Engineer: The target is the DUF5659 domain-containing protein from Clostridia: MREYRTKSINIATVLLTQGVKLKRVEGDREKYFVFEDTEDRPKIIQDFINKELKVNINDFLNNQKNLKNLIFS

The starting nanobody, numbered sequentially along its chain, is: EVQLAESGGGLVEPGGSLRLSCAASGRISNVQLFGWGRQAPGKQRELVATISDDGDTHYVDSVKGRFTISRDNAKNTVYLQMNSLKPEDTAVYYCNAFRGGGRFRFGPSWGQGTQVTVSS

Backbone model:
Amino acid sequence: MREYRTKSINIATVLLTQGVKLKRVEGDREKYFVFEDTEDRPKIIQDFINKELKVNINDFLNNQKNLKNLIFS
Amino acid sequence: EVQLAESGGGLVEPGGSLRLSCAASGRISNVQLFGWGRQAPGKQRELVATISDDGDTHYVDSVKGRFTISRDNAKNTVYLQMNSLKPEDTAVYYCNAFRGGGRFRFGPSWGQGTQVTVSS
Repeated sequence: MREYRTKSINIATVLLTQGVKLKRVEGDREKYFVFEDTEDRPKIIQDFINKELKVNINDFLNNQKNLKNLIFS
Repeated sequence: EVQLAESGGGLVEPGGSLRLSCAASGRISNVQLFGWGRQAPGKQRELVATISDDGDTHYVDSVKGRFTISRDNAKNTVYLQMNSLKPEDTAVYYCNAFRGGGRFRFGPSWGQGTQVTVSS
């Protein structure tokens, strides 16, 4: 199984919002989000970087909140 | 909504063992990760162990080799076996269920906690 890991909470939130599966969180002080990689992942990230990615804003905000709640108190 | 009930905490001497249980109920079919976090007095809660729906596990370095997370899908229960306990492990331990991914889903659920105290 191919995996993609990132320490960027923004990228992790984008991936969650696009339906990419979060497999685990690694690290103690500096957290890494490890996702099940997909063929679409490079394009998703490129679209995000280029300010071309369209997402439901409520989904993004809720996923960001949930991800922060998972790794912070 | 997911309901989580932790049990199994207690007072134990250094070097001892405890097994925590977390009974999960409600809308648990889409839970991607179960986990255990702990919060010592005056500190932020830290995630110490996770188990994915595929059975993949991860531990923070401070507990690796001493703690084992497992799940029983038939009982919808997640366990944390804690061996070689140290005073530094003293905390309230919370069970977690994370239902992320895709469309908005209910966020992480945390239980009410079970106290673990490691003291001479």

Analyst: Every structure and outcome here reflects a computed prediction of the interface, not a laboratory measurement.

Engineer: What does Asp54Gly + Phe98Met + Gly100Asp do to the starting binder?

Analyst: It is predicted to weaken binding, so the start remains our reference. Asp54 originally forms a salt bridge with target Lys23, Phe98 rests against target Leu16, Leu22, Asn66, Leu67 and Leu70, and Gly100 grazes Leu16. The variant has no reliable placement. A charge beside those leucines may be unfavorable, but no substitution is isolated.

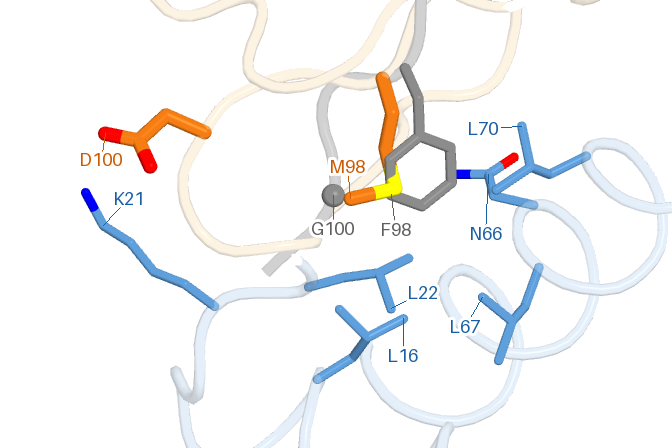
Phe98Met + Gly100Asp near target Leu16, Leu22 and Leu70, with old side chains gray, new ones orange and target residues blue. The close-ups each come from a single predicted structure, whose polar contacts are dashed; the description keeps to bonds found in a majority of the models.

Engineer: How about Thr50Val + Asn96Glu + Gly102Glu?

Analyst: Computed binding goes down. In the reference, Thr50 and Asn96 lightly touch target Arg24 and Leu70, respectively, while Gly102 hydrogen-bonds to target Leu16, backbone to backbone. The new contacts are uncertain, though putting carboxylates near leucines could be costly.

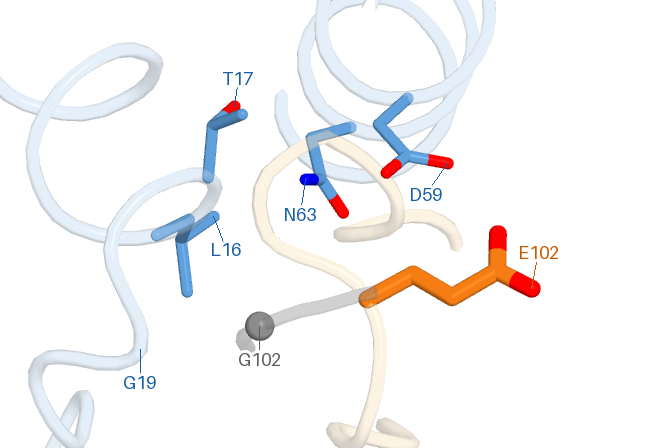
Gly102Glu, laid onto the earlier design's pose, near target Leu16, Thr17 and Asp59.

Engineer: And Gly107Arg alone?

Analyst: That is predicted to be tolerated, without a gain. Arginine, like glycine, only brushes target Asn66 from this CDR3 position. A hydrogen bond from binder Trp110 to target Asn69 disappears at no evident cost. The reference stays.

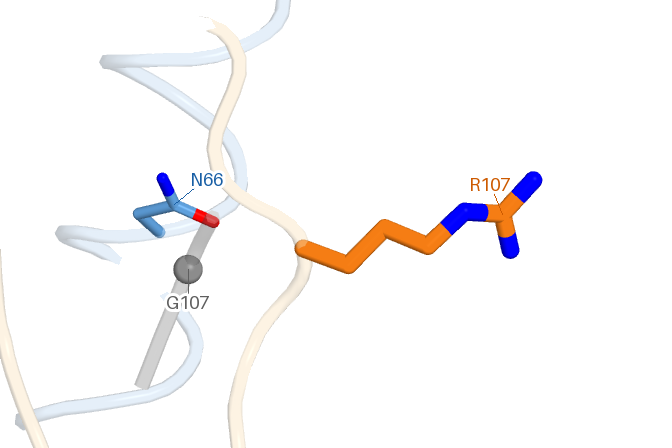
Gly107Arg beside target Asn66.

Engineer: What happens with Asp54Glu + Gly102Tyr?

Analyst: Predicted binding is essentially unchanged, and neither is kept. The salt bridge from position 54 moves from target Lys23 to Lys21, with the like charge of target Glu36 nearby. Tyr102 trades the backbone bond to target Leu16 for glancing contacts, and binder Asp56 loses its bridge to target Arg24. The contacts don't explain why these losses cost so little.

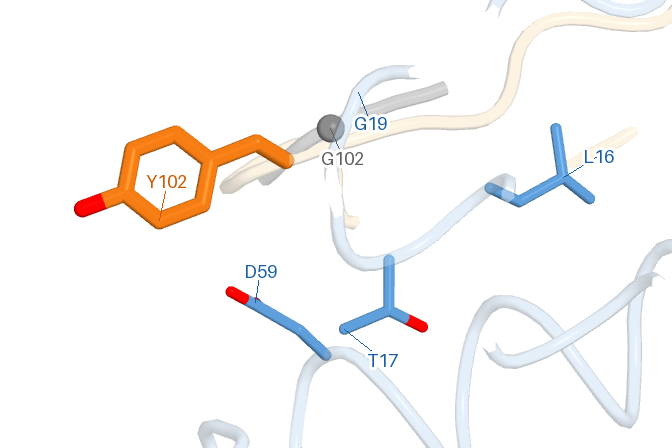
Gly102Tyr with target Leu16, Thr17, Gly19 and Asp59.

Engineer: What about Phe98Gly + Gly101Val + Phe104Lys, all in CDR3?

Analyst: This design is predicted to bind more weakly, and its position on the target is unresolved. Gly101 and Phe104 have only marginal contacts in the reference, whereas Phe98 lies against the target's leucine patch. Removing that hydrophobic side chain is a plausible cause, although the other substitutions may contribute.

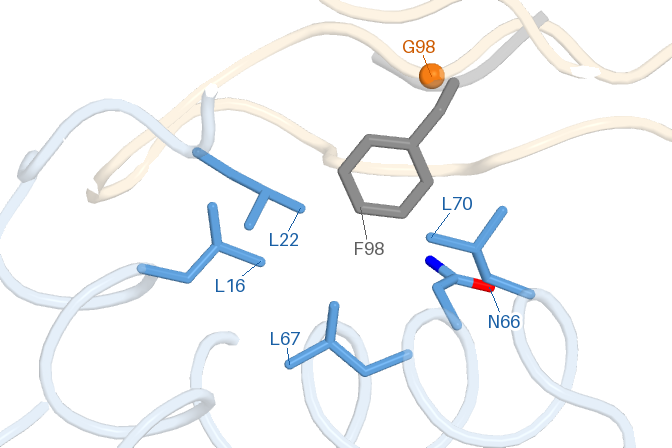
Phe98Gly among target Leu16, Leu22, Asn66, Leu67 and Leu70.

Engineer: How does Leu33Ser + Thr50Ser + Phe104Tyr fare?

Analyst: Predicted binding is reduced. Leu33 in CDR1 leans on target Arg24, Thr50 skims the same residue, and Phe104 just reaches target Asp59 and Asn62. The serines may offer too little nonpolar surface to the arginine's long side chain, but there is no dependable pose to confirm that.

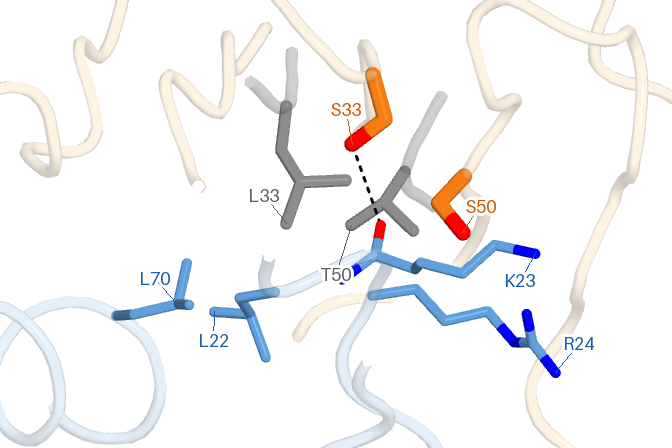
Leu33Ser + Thr50Ser near target Leu22, Lys23 and Arg24.

Engineer: What follows from Gly107Ser + Pro108Arg?

Analyst: The pair is predicted to be damaging, with no clear docking arrangement. Gly107 hardly meets the target, but Pro108 sits against its helical residues Asn66 and Asn69. Since position 107 accepts even arginine, suspicion falls on the charge at 108, though this design doesn't separate them.

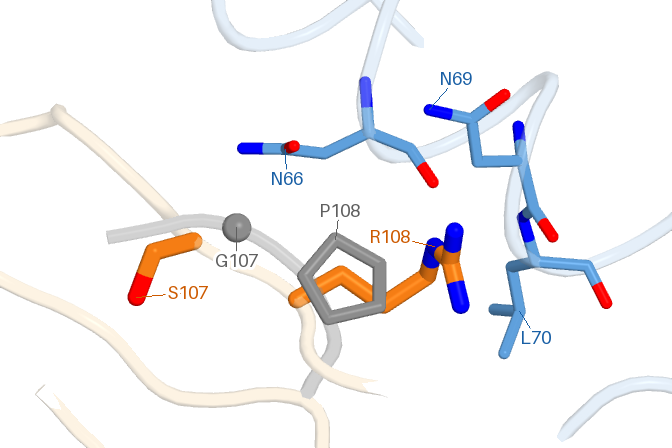
Gly107Ser + Pro108Arg beside target Asn66, Asn69 and Leu70.

Engineer: And Arg103Pro + Pro108Leu?

Analyst: Computed binding goes up, and this design becomes the reference. Leu108 keeps the contacts with target Asn66 and Asn69 and also reaches Leu70. Position 103 exchanges a faint contact with target Asp59 for one with Gly19.

Elsewhere, binder Leu47 meets target Val25, and binder Phe106 gains packing against target Leu16 and a backbone hydrogen bond to Asn63, while binder Phe98 leaves target Leu67. Leucine may cover the helix better and proline may stiffen the loop, but the credit belongs to the pair.

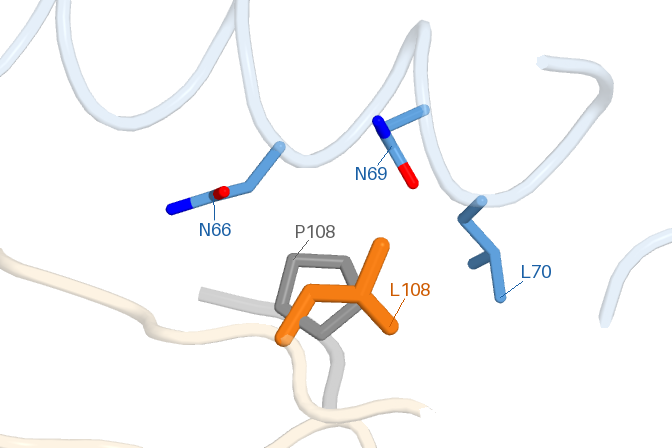
Pro108Leu beside target Asn66, Asn69 and Leu70.

Engineer: From there, what does Leu33Tyr + Arg105Glu + Leu108Arg do?

Analyst: It is predicted to weaken binding severely, leaving no trustworthy pose. In the reference, Arg105 forms a salt bridge with target Asp59 and a hydrogen bond with Asn62, so glutamate could turn attraction into repulsion. Arg108 puts a charge where leucine meets target Leu70, and Tyr33 adds bulk where leucine meets target Arg24. Any of these could matter.

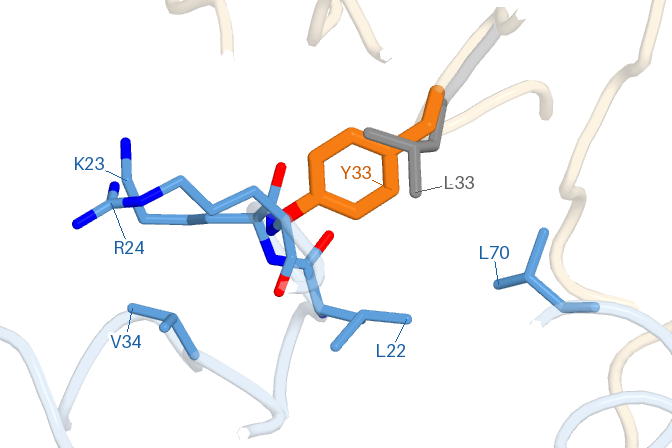
Leu33Tyr, laid onto the earlier design's pose, near target Leu22, Lys23 and Arg24.

Engineer: What about Phe104Arg?

Analyst: Predicted binding stays about level, so the reference holds. Phe104 now lies along target Thr17, Gln18 and Gly19, with a backbone hydrogen bond to Asn63. Arginine makes only light contact with target Thr17 and Asp59. Attraction to that aspartate might offset the losses, but no salt bridge appears.

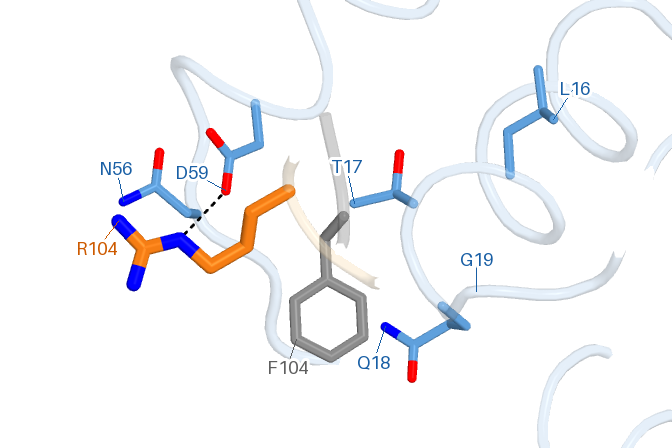
Phe104Arg near target Thr17, Gln18, Gly19 and Asp59.

Engineer: And His58Gly, in CDR2?

Analyst: Predicted binding is greatly improved, making this the new reference. Histidine presses against target Val25 and Glu26 and hydrogen-bonds to the backbone of Gly27, while glycine merely grazes Arg24 and Val25.

The gains appear elsewhere. In the binder's framework, Arg45 replaces packing against target Ser73 with a bond between their backbones, and Glu46 gains a salt bridge to target Lys31. Binder Leu33 shifts from target Arg24 to Leu22, and binder Asp54 loses its bridge to target Lys23. Removing the ring probably lets the framework settle closer. A side chain can make contacts of its own and still obstruct a better overall fit.

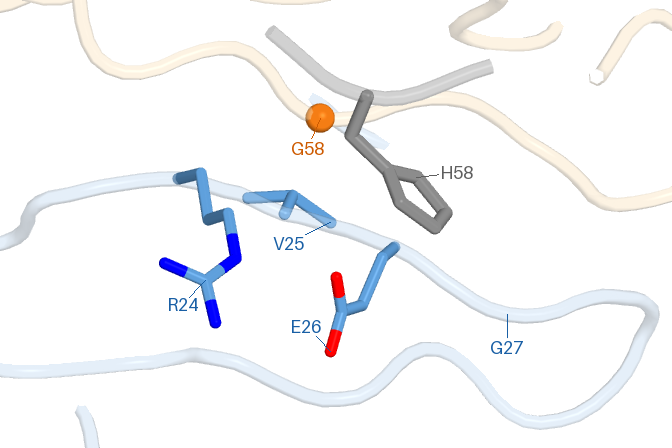
His58Gly beside target Arg24, Val25, Glu26 and Gly27.

Engineer: How does Phe98Leu + Gly101Val + Gly102Thr compare?

Analyst: It is predicted to bind more tightly, and all three substitutions enter the reference. Phe98 contacts target Leu16, Asn66 and Leu67, whereas Leu98 only brushes target Leu22. Positions 101 and 102 have no persistent target contact before or after, so the contacts don't explain the gain. Replacing flexible glycines might help organize CDR3.

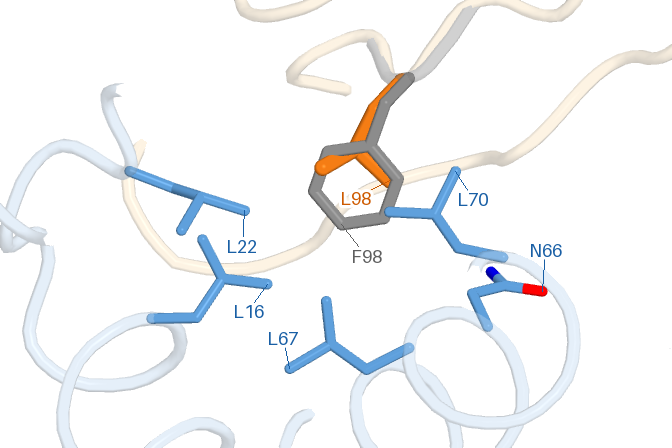
Phe98Leu among target Leu16, Leu22, Asn66, Leu67 and Leu70.

Engineer: What does Tyr59Met change?

Analyst: Computed binding is about the same, and tyrosine stays. Tyr59 in CDR2 shares a backbone hydrogen bond with target Gly27, while methionine sits loosely by Val25, Glu26 and Gly27. Neither that bond nor the aromatic ring seems essential here.

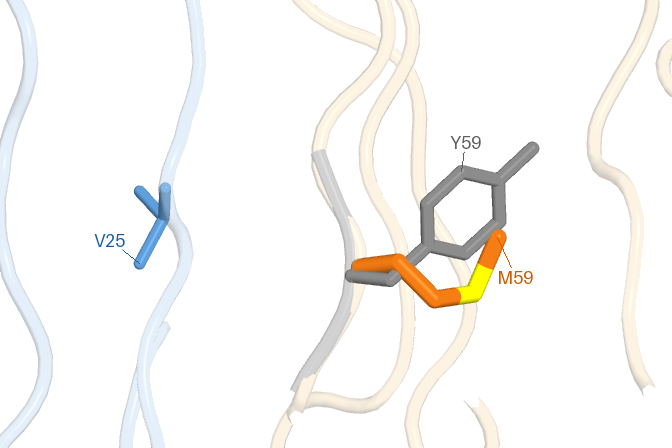
Tyr59Met near target Val25.

Engineer: And Leu108Lys?

Analyst: That substitution is predicted to be very damaging. Lysine still lies against target Asn66, Asn69 and Leu70, but the framework suffers: binder Arg45 and Leu47 lose their backbone bonds to target Ser73 and Ile71, and binder Glu46 comes away from target Phe72.

A charge beside target Leu70 may be hard to bury and could displace the neighboring end of the target chain. That fits both earlier designs carrying Arg108, and here the position is isolated.

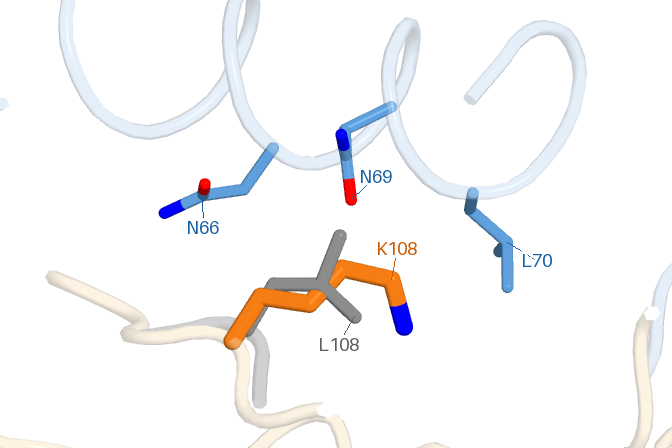
Leu108Lys beside target Asn66, Asn69 and Leu70.

Engineer: What comes of Gln32Glu + Asp54Asn + Phe104Tyr?

Analyst: Together they are predicted to be tolerated, with no advantage to carry forward. Glu32 keeps the hydrogen bond to the backbone of target Leu22 but loses packing against Lys21. Asn54 gives up the salt bridge that aspartate now makes with that lysine. Tyr104 preserves phenylalanine's contacts. The interactions around target Lys21 therefore look adjustable.

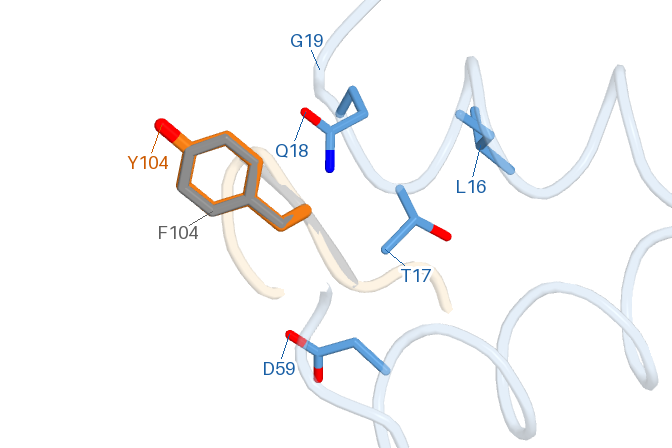
Phe104Tyr near target Thr17, Gln18 and Gly19.

Engineer: What about Phe104Asn?

Analyst: Predicted binding is effectively unchanged, so phenylalanine remains. Asparagine loses the ring's packing along target Thr17, Gln18 and Gly19, but hydrogen-bonds to the backbone of Thr17 and keeps its own backbone bond to target Asn63. A polar contact can apparently stand in for the ring.

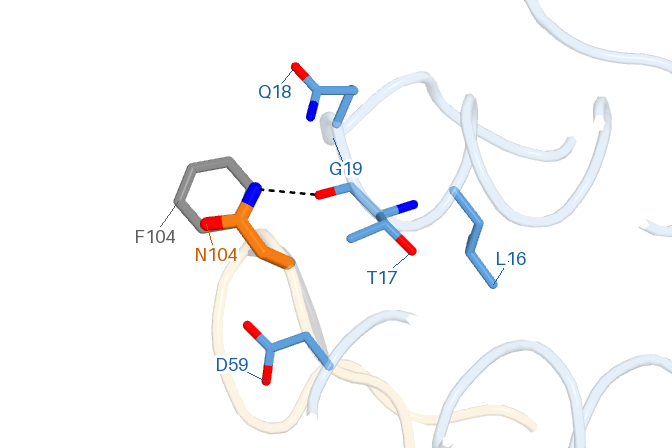
Phe104Asn near target Thr17, Gln18 and Gly19.

Engineer: Which design is best overall?

Analyst: The one carrying His58Gly + Phe98Leu + Gly101Val + Gly102Thr + Arg103Pro + Pro108Leu. It is predicted to bind far more tightly than the start, with a confidently modelled interface: EVQLAESGGGLVEPGGSLRLSCAASGRISNVQLFGWGRQAPGKQRELVATISDDGDTGYVDSVKGRFTISRDNAKNTVYLQMNSLKPEDTAVYYCNALRGVTPFRFGLSWGQGTQVTVSS

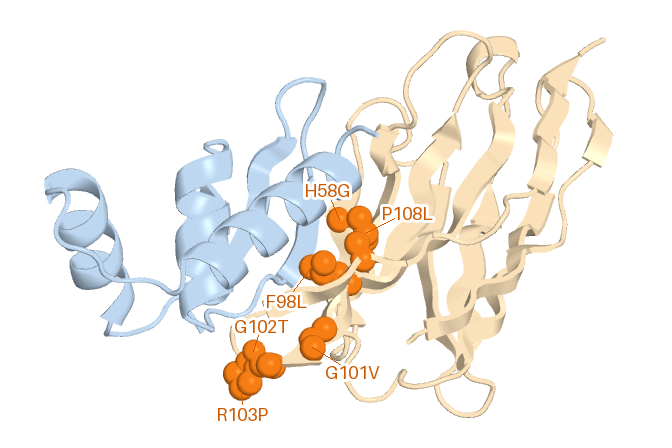
The whole final complex, with the target pale blue, the binder pale orange and side chains that differ from the start as orange spheres.

Engineer: So what does this target want from a binder?

Analyst: The predictions favor leucine at binder position 108, against target Asn66, Asn69 and Leu70, and glycine at 58, beside the target strand around Val25. Both seem to support the framework's contacts, where Arg45 and Leu47 bond to the backbone of target Ser73 and Ile71, and Glu46 pairs with target Lys31.

In CDR3, the favored design has positive Arg105 opposite target Asp59 and hydrophobic Phe106 on target Leu16. In CDR2, acidic Asp53 and Asp56 face target Lys21, Lys23 and Arg24. These roles rest on modelled contacts rather than isolated substitutions, and Leu98, Val101, Thr102 and Pro103 are favored only as parts of combinations.

Binder positions 59, 104 and 107 appear more permissive. The predictions argue most clearly against a positive charge at 108 or restoring histidine at 58, and more tentatively against reversing the charge at 105, removing the side chain at 98 or placing acids beside the target's leucine patch.